# Tuning a minibinder against a thiamine-binding protein domain

The target, a thiamine-binding protein domain-containing protein: MATADLTIIGLGRPDASAREYIAAVQRRLAAQDRVKFQMHAMGTSLEGETADVLALVGELHAVPFELGIPRVYTVLKLDERRDKPGQTLDDKVRSVEELLKED

The starting design, an 88-residue minibinder: GKQTVEVETDEEPAYASVDFYDEEGDFLLSLMYREGYPGKYPPKFQRLVDDAKKVYLAAKARGRFNRPVSAVVETASEVKAFLASLAQ

In silico complex, binder last:
């Protein structure tokens, strides 16, 4: 089981709307149920079996190419701790949310 | 608890990232400002991304992009102060 943050950046086609390929990525995410996700504007937080997460990342990385974007730069932060099972995406996101609450 | 906040800026692609790690050093979350992208995070994250934009713009103005720089933080005010220090 792993958690990750994924950001997919399409490059090299300044006339192409970022909205189009971002929406396509979001639809692809919504069409599968093997990897849990939380979408946000620039990227997505993921949780699942490590092999499933990596397979999904490869699939999503390819989405902008399918829309005619010639270069994709993908940032993936992948975290897997086998010595501390039971860590979840929800807990990690909530931990940051708690830090960012105003005093 | 304490967290570590790590900030990185890059010229190509043009971005600033703000990464959070817990007290044990485990990765928690990454937020990103990306030049030219219209999307918004929920307000609780977006305010921080707006601060990351200022860090990116300062790096661009100097012609120097930072290698990852980090700080240990315990409060939202400390996170904000850290990003402000990088945007000067």
């Amino acid at each position: 089981m792993a958690t990750a943050d994924l950001t997919i950046i399409g490059l090299g086609r300044p006339d192409a709307s970022a909205r189009e390929y971002i929406a396509a990525v979001q639809r692809r995410l919504a069409a599968q149920d093997r990897v849990k996700f939380q979408m946000h504007a620039m990227g997505t937080s993921l949780e699942g079996e490590t092999a499933d997460v990596l397979a999904l990342v490869g699939e999503l990385h390819a989405v902008p190419f399918e829309l005619g974007i010639p270069r994709v730069y993908t940032v993936l932060k992948l975290d897997e701790r086998r010595d501390k099972p039971g860590q979840t995406l929800d807990d990690k996101v909530r931990s940051v949310e708690e830090l960012l609450k105003e005093d | 608890g304490k967290q570590t906040v790590e900030v990185e800026t890059d010229e190509e692609p043009a971005y600033a990232s703000v990464d959070f790690y817990d007290e044990e050093g485990d990765f928690l979350l990454s937020l990103m400002y990306r030049e030219g992208y219209p999307g918004k995070y929920p307000p609780k994250f977006q305010r921080l991304v707006d601060d990351a934009k200022k860090v990116y713009l300062a790096a661009k103005a100097r012609g120097r992009f930072n290698r990852p720089v980090s700080a240990v933080v315990e409060t939202a005010s400390e996170v904000k102060a850290f990003l402000a220090s990088l945007a000067q």

The site spans the target's beta strands and neighboring helices. The strands offer nonpolar Ile9 and Val75 alongside charged Asp5, Lys77 and Asp79, while loops add Met42, Arg81 and Lys84. The target's C-terminal helix presents a hydrophobic patch of Val96, Leu99 and Leu100.

Every structure and binding effect here comes from computation, with nothing measured at the bench. Each variant of the binder is compared with the reference, the best design up to that point.

## Glu74Leu

Glu74Leu is predicted to make binding far weaker. Binder Glu74 sits in a loop and only grazes target Leu99. Leucine might seem a natural partner for that residue, but the variant cannot be placed reliably on the target. So faint a contact does not explain the loss.

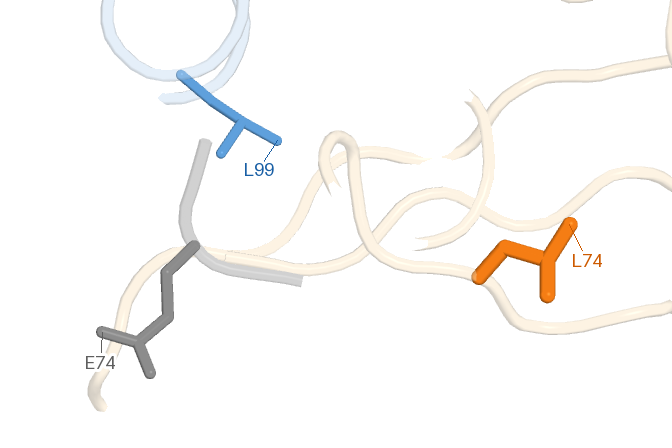
Glu74Leu overlaid on the reference pose, with the old side chain in gray, the new one in orange and target Leu99 in blue. Each close-up shows one of several predicted models, with close polar atoms joined by dashes; some don't hold up in repeat predictions, and the text doesn't count them.

## Glu74Trp

The predicted affinity with Glu74Trp trails far behind that of the reference. Again, no dependable binding mode emerges. With two very different hydrophobic side chains faring badly, this loop position may need to stay polar.

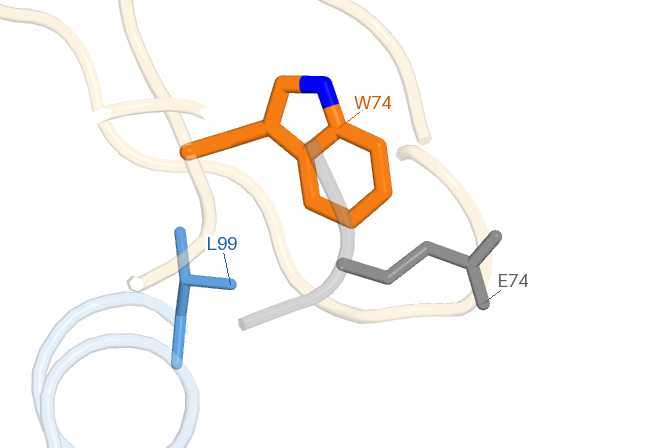
Glu74Trp overlaid on the reference pose, beside target Leu99.

## Pro38Asp

With Pro38Asp, affinity for the target is expected to increase. The loop proline rests against target Arg19, whereas aspartate holds no lasting contact. Its negative charge may still suit the nearby arginine.

Elsewhere, binder Leu29 and Leu31 now meet target His40, and binder Asp22 takes over from Asp26 in hydrogen bonding to target Gln87. Binder Tyr37 loses its hydrogen bond to the target's Gly10 backbone. This variant becomes the reference.

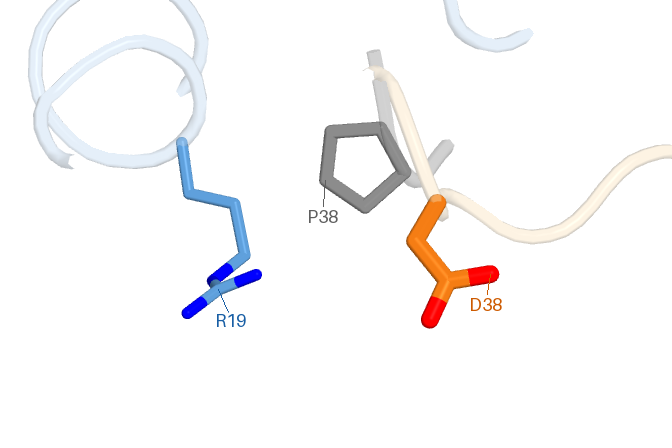
Pro38Asp with target Arg19.

## Arg34Ile

Computationally, the binder carrying Arg34Ile binds less well than the reference. Both side chains reach from the third strand to target Ile9 and Met42, but only Arg34 also hydrogen bonds to the target's Gly10 backbone. Isoleucine has no side-chain donor, which may account for the drop.

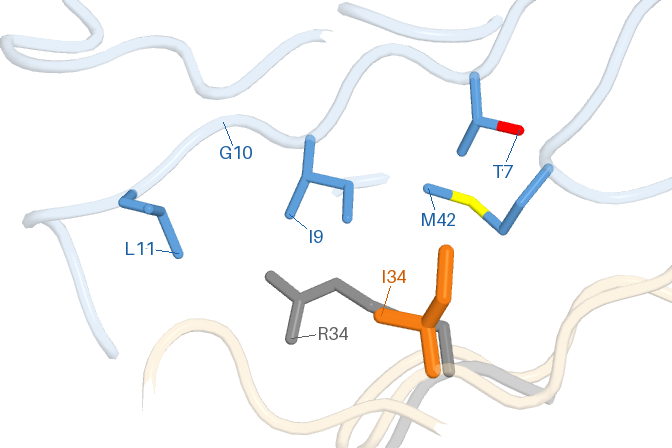
Arg34Ile with target Ile9, Gly10 and Met42.

## Gln3Ile and Arg47Tyr

The modelled complex with Gln3Ile and Arg47Tyr is much looser than with the reference. On the binder's first strand, Ile3 still touches target Leu99 but gives up glutamine's hydrogen bonds to target Ser95. In its first helix, Tyr47 trades a salt bridge with target Glu102 for a hydrogen bond to the target's Leu100 backbone. Either polar loss could be responsible.

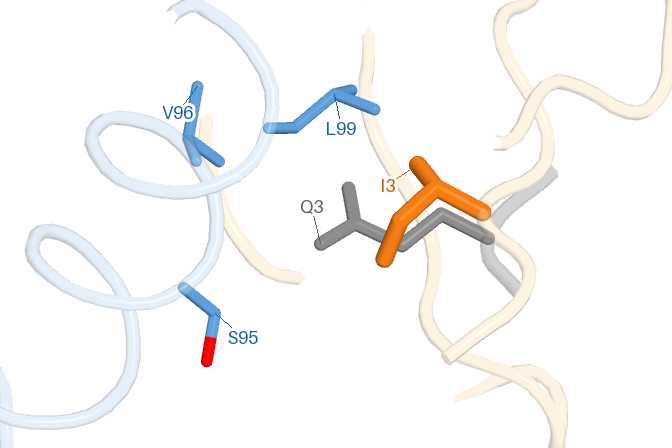
Gln3Ile with target Ser95, Val96 and Leu99.

## Tyr41Thr and Arg47Lys

Tyr41Thr with Arg47Lys makes predicted binding weaker. Loop residue 41 still meets target Ala41, and lysine preserves the salt bridge to target Glu102, so the direct contacts offer no explanation. Some packing disappears elsewhere, including that of binder Asp19 against target Lys77.

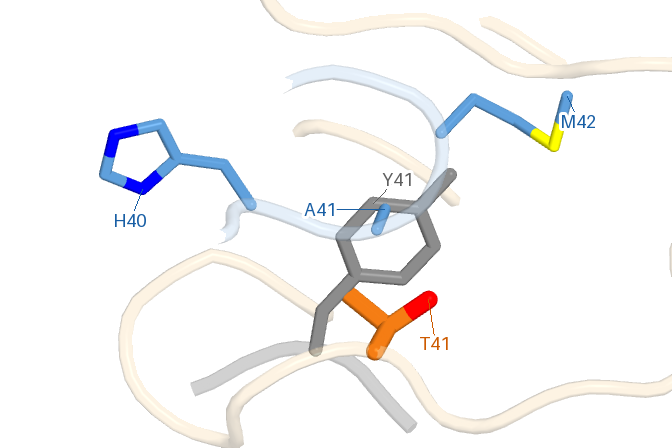
Tyr41Thr with target His40, Ala41 and Met42.

## Gln3His and Tyr37Met

The computed affinity with Gln3His and Tyr37Met roughly equals that of the reference, which stays in place. Histidine keeps contact with target Leu99 and a hydrogen bond to target Ser95, though not the one to its backbone. In the binder loop, methionine still covers target Ile22 and Met42, exchanging Ala41 for Ala18. Both replacements seem to preserve enough of the original chemistry.

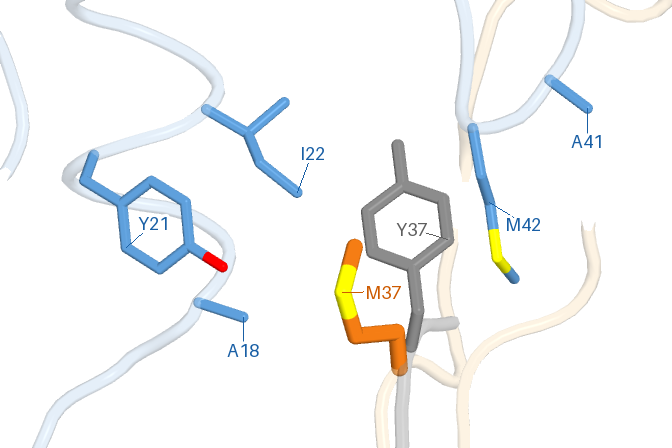
Tyr37Met with target Ala18, Ile22, Ala41 and Met42.

## Glu74Asp

With Glu74Asp, affinity is expected to stay put, and the mutation is not kept. Aspartate brushes target Leu99 just as glutamate does. Set beside leucine and tryptophan, this suggests that an acidic or polar character matters here more than exact length.

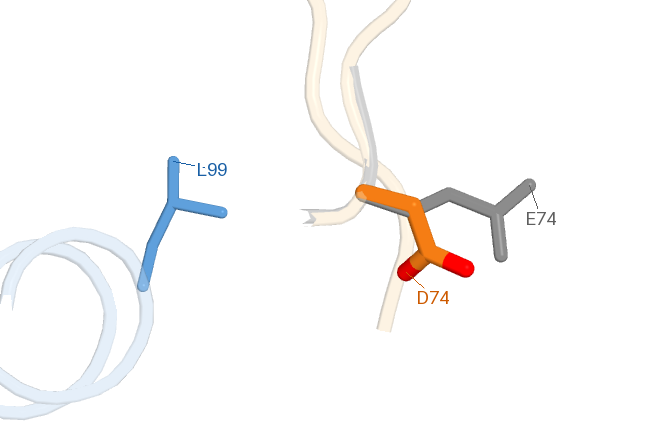
Glu74Asp with target Leu99.

## Gln3Val and Leu28Asp

In the calculations, the binder carrying Gln3Val and Leu28Asp binds far less well than the reference, with no trustworthy docked arrangement. Valine cannot reproduce glutamine's hydrogen bonds to target Ser95. On the third strand, aspartate puts a charge where Leu28 lies against target Lys92 and Val96. Burying that charge could be costly, but the two effects cannot be separated.

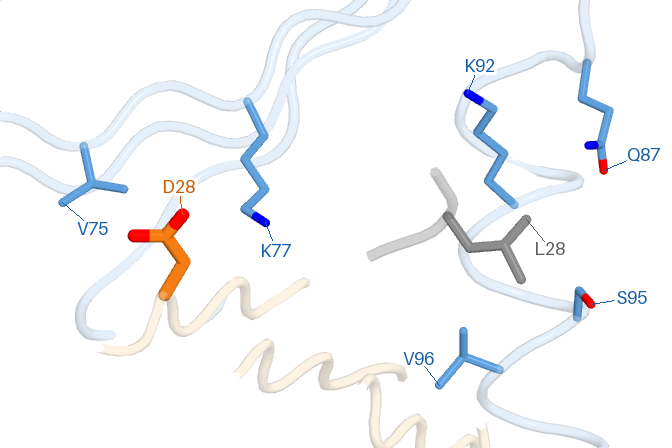
Leu28Asp overlaid on the reference pose, near target Lys92, Ser95 and Val96.

## Glu12Ala

The complex bearing Glu12Ala is predicted to be looser. In the current reference, this loop glutamate only skims target Arg71, and alanine has no persistent partner. Longer-range charge attraction may be lost. Binder Glu6 and Tyr21 also let go of target Lys77.

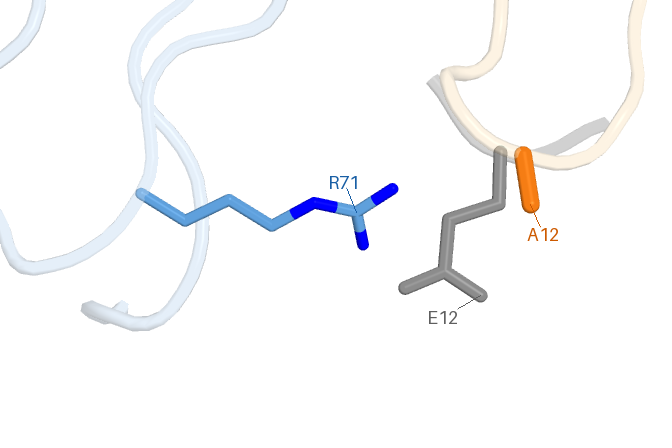
Glu12Ala with target Arg71.

## Phe27Arg and Leu29Ser

Together, Phe27Arg and Leu29Ser make computed binding far weaker. The loop phenylalanine lies across target Asp5, Lys77 and Asp79. Arginine gains a salt bridge to Asp5 but brings its positive charge close to Lys77. On the third strand, serine barely reaches target His40 and Val96, which leucine packs against. Repulsion and lost packing may both contribute.

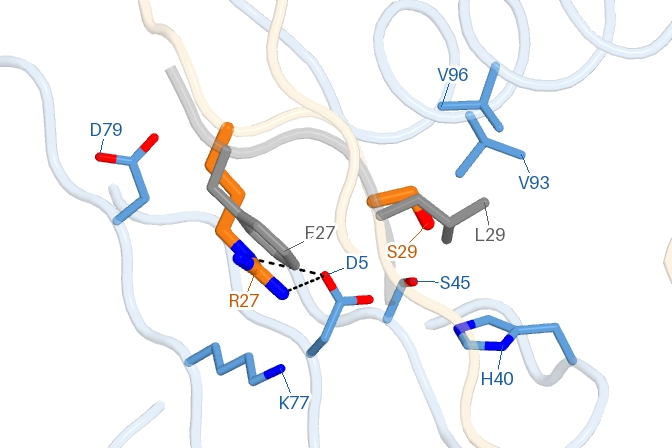
Phe27Arg and Leu29Ser with target Asp5, His40, Lys77, Asp79 and Val96.

## Met32Thr

The predicted affinity with Met32Thr about matches that of the reference, so methionine stays. From the third strand, Met32 touches target Thr7 and Ile9. The shorter threonine loses Ile9 but adds a hydrogen bond to Thr7, while binder Tyr15 picks up the Ile9 contact. Gains and losses appear to cancel.

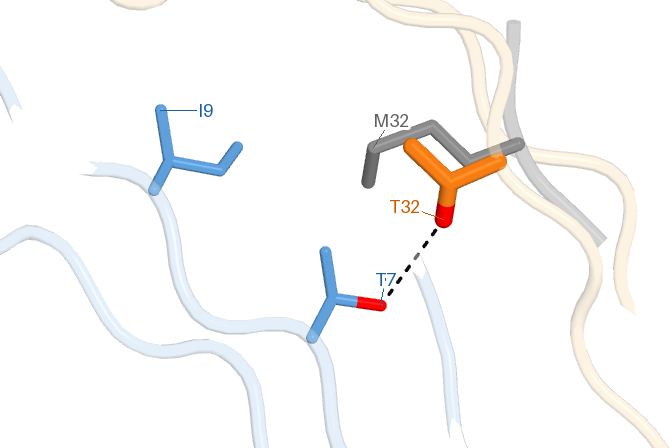
Met32Thr with target Thr7 and Ile9.

## Phe27Asp and Val79Leu

With Phe27Asp and Val79Leu, affinity is expected to decrease. Binder Asp27 retains a backbone hydrogen bond to target Lys92 but sits near the like charge of target Asp5. In the binder's second helix, Val79 nestles against target Leu99 and Leu100, whereas leucine only grazes Leu100. Either mismatch could explain the result.

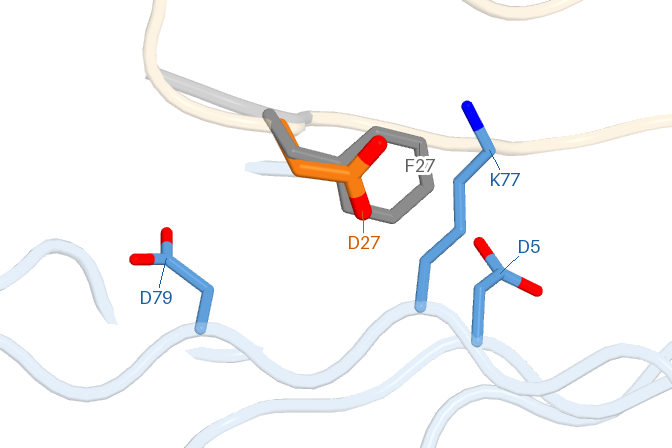
Phe27Asp with target Asp5, Lys77 and Asp79.

## Leu28Phe

Computationally, the Leu28Phe binder compares very unfavorably with the reference, and its placement on the target is uncertain. Phenylalanine is hydrophobic like leucine, so shape is the likelier problem. Its rigid ring may not fit where leucine meets target Lys92 and Val96.

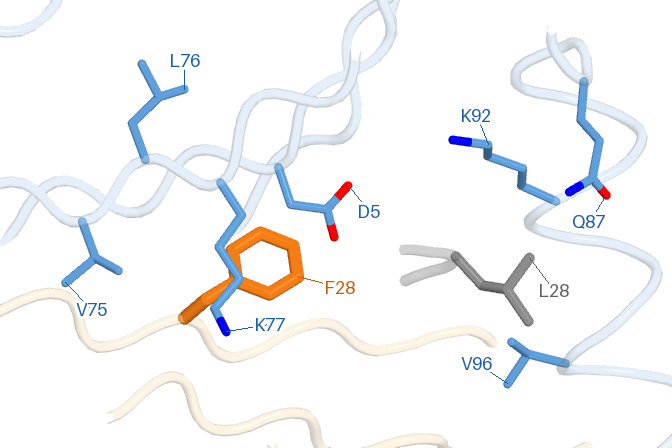
Leu28Phe overlaid on the reference pose, near target Lys77, Lys92 and Val96.

## Asp10Glu and Asp26Glu

The modelled complex with Asp10Glu and Asp26Glu is tighter than with the reference. On the first strand, residue 10 merely loses a glancing contact with target Tyr73. In the loop, Glu26 keeps aspartate's salt bridge to target Arg81, adds one to target Lys92 and hydrogen bonds to target Gln87.

The extra methylene plausibly brings these partners within reach, outweighing the nearby negative charge of target Asp79. Neither mutation is tested alone, and both pass into the new reference.

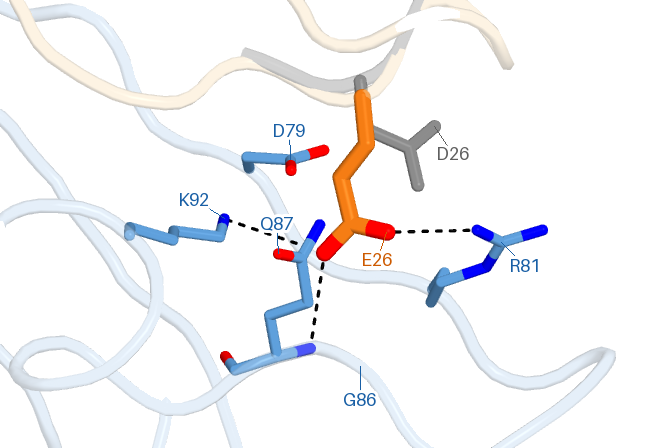
Asp26Glu with target Asp79, Arg81, Gln87 and Lys92.

## Glu24Asp and Met32Tyr

Glu24Asp with Met32Tyr leaves predicted binding about the same, and neither is kept. The shorter loop aspartate holds the salt bridge to target Lys84 but loses the one to target Arg81. Tyrosine stays on target Thr7 and trades target Val75 for Met42 and Gly43. The mutations may each be neutral or may offset one another.

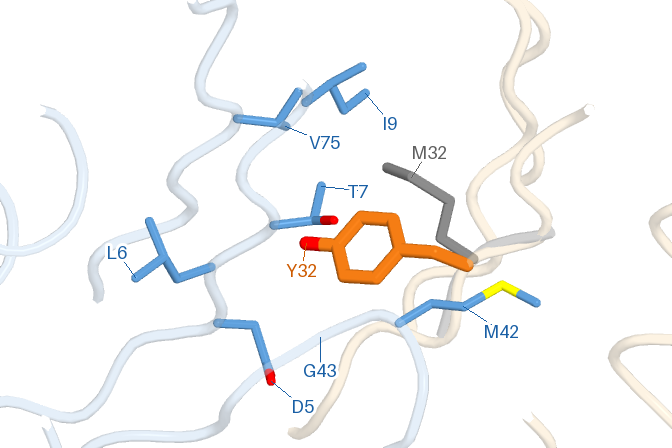
Met32Tyr with target Thr7, Met42, Gly43 and Val75.

## Glu6Arg and Met32Pro

The computed affinity with Glu6Arg and Met32Pro exceeds that of the reference, and both are carried forward. On the first strand, Arg6 forfeits glutamate's salt bridge to target Lys77 and finds no stable partner, while binder Ser17 gains a hydrogen bond to that lysine.

Proline, often disruptive in a strand, leaves target Val75 and fits against target Thr7, Met42 and Gly43. Tyrosine reaches those same residues, so these contacts alone are an incomplete explanation. Binder Tyr15 also settles onto target Thr7 and Ile9, which may help.

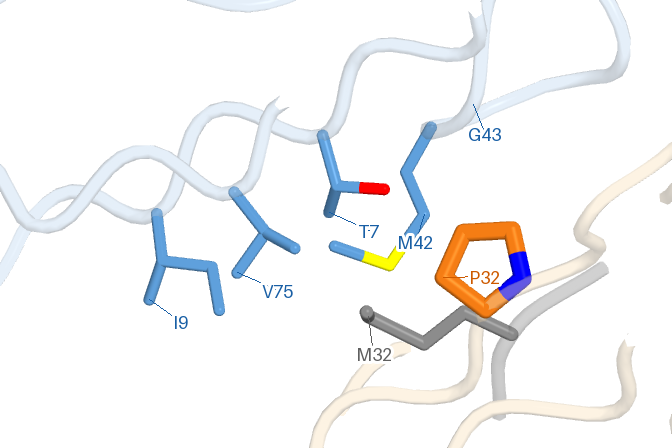
Met32Pro with target Thr7, Ile9, Met42, Gly43 and Val75.

## Pro32Leu

With Pro32Leu, affinity is expected to fall, so proline stays. Leucine touches target Thr7 but misses Met42 and Gly43, and binder Tyr15 loses its own contact with Thr7. Because binder Arg6 is unchanged, this isolates proline's advantage over leucine, perhaps a matter of its compact ring or restricted backbone.

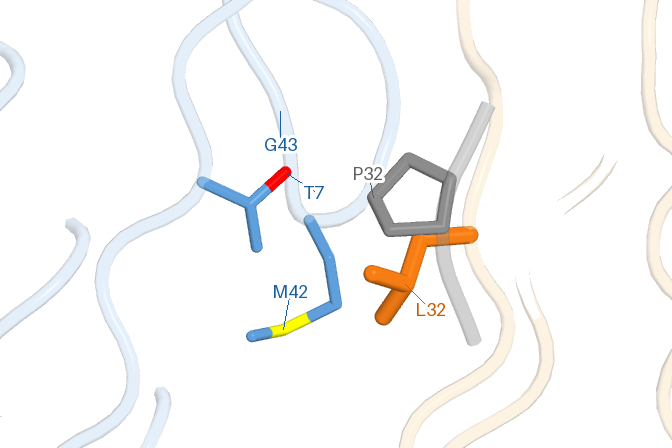
Pro32Leu with target Thr7, Met42 and Gly43.

## Glu24Tyr and Leu28Gln

In the calculations, the binder carrying Glu24Tyr and Leu28Gln binds far less well than the reference and finds no convincing position. Tyrosine removes the charge that pairs with target Lys84, while glutamine puts a polar amide where leucine meets target Lys92 and Val96. Either could hurt, although the result echoes the other replacements of Leu28.

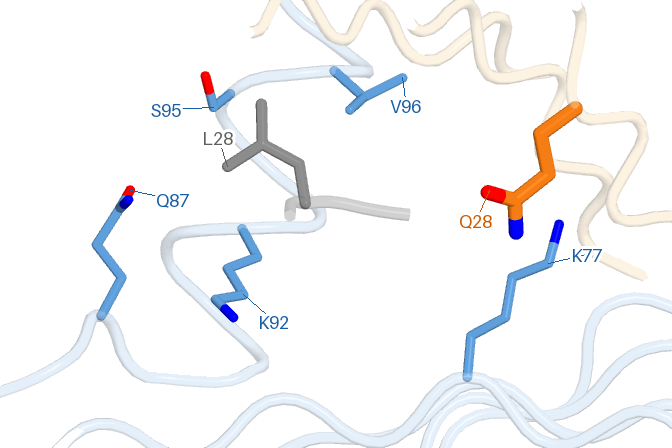
Leu28Gln overlaid on the reference pose, near target Lys92, Ser95 and Val96.

## The final design

The best design carries Glu6Arg, Asp10Glu, Asp26Glu, Met32Pro and Pro38Asp: GKQTVRVETEEEPAYASVDFYDEEGEFLLSLPYREGYDGKYPPKFQRLVDDAKKVYLAAKARGRFNRPVSAVVETASEVKAFLASLAQ

It is predicted to bind far better than the starting design, and its interface is modelled with confidence. In this complex, binder Asp38 does form a salt bridge with target Arg19, and binder Glu8 and Asp19 both pair with target Lys77.

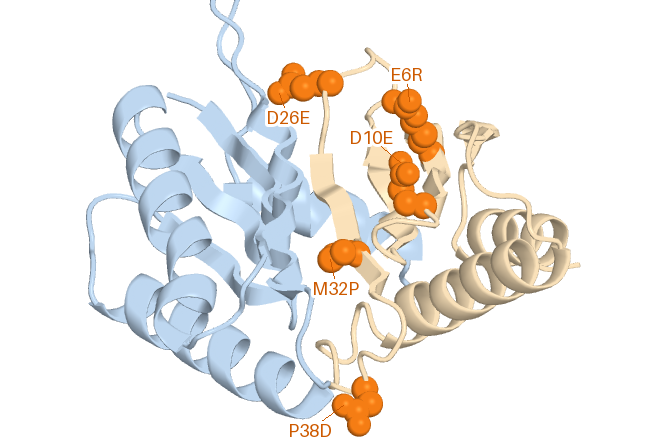
The whole final complex, with the target in pale blue, the binder in pale orange and the mutated side chains as orange spheres.

## What this target wants from a binder

The predictions favor well-fitted hydrophobic cover for target Val96, Leu99 and Leu100, supplied by binder Phe20, Leu28, Leu29, Phe45, Val73 and Val79. Leu28 looks especially sensitive: every variant replacing it fares far worse, though only phenylalanine is tested alone.

Around the target's Arg81, Lys84 and Lys92, they favor acidic side chains at binder positions 24 and 26, with glutamate's reach apparently useful at 26. Aspartate also beats proline at binder position 38, near target Arg19. Over the mixed charges of target Asp5, Lys77 and Asp79, neutral Phe27 looks safer than either charge, judging from paired mutations.

Near target Thr7, Ile9 and Met42, the favored binder residues are proline at 32 and a side chain that both packs and hydrogen bonds, such as arginine, at 34. Position 3 likewise seems best served by a hydrogen-bonding partner for target Ser95.

Finally, the predictions argue against stripping polar residues from the rim just because their contacts look faint. Alanine at binder position 12 lowers predicted affinity, and leucine or tryptophan at 74 lowers it sharply, so both positions are best left acidic.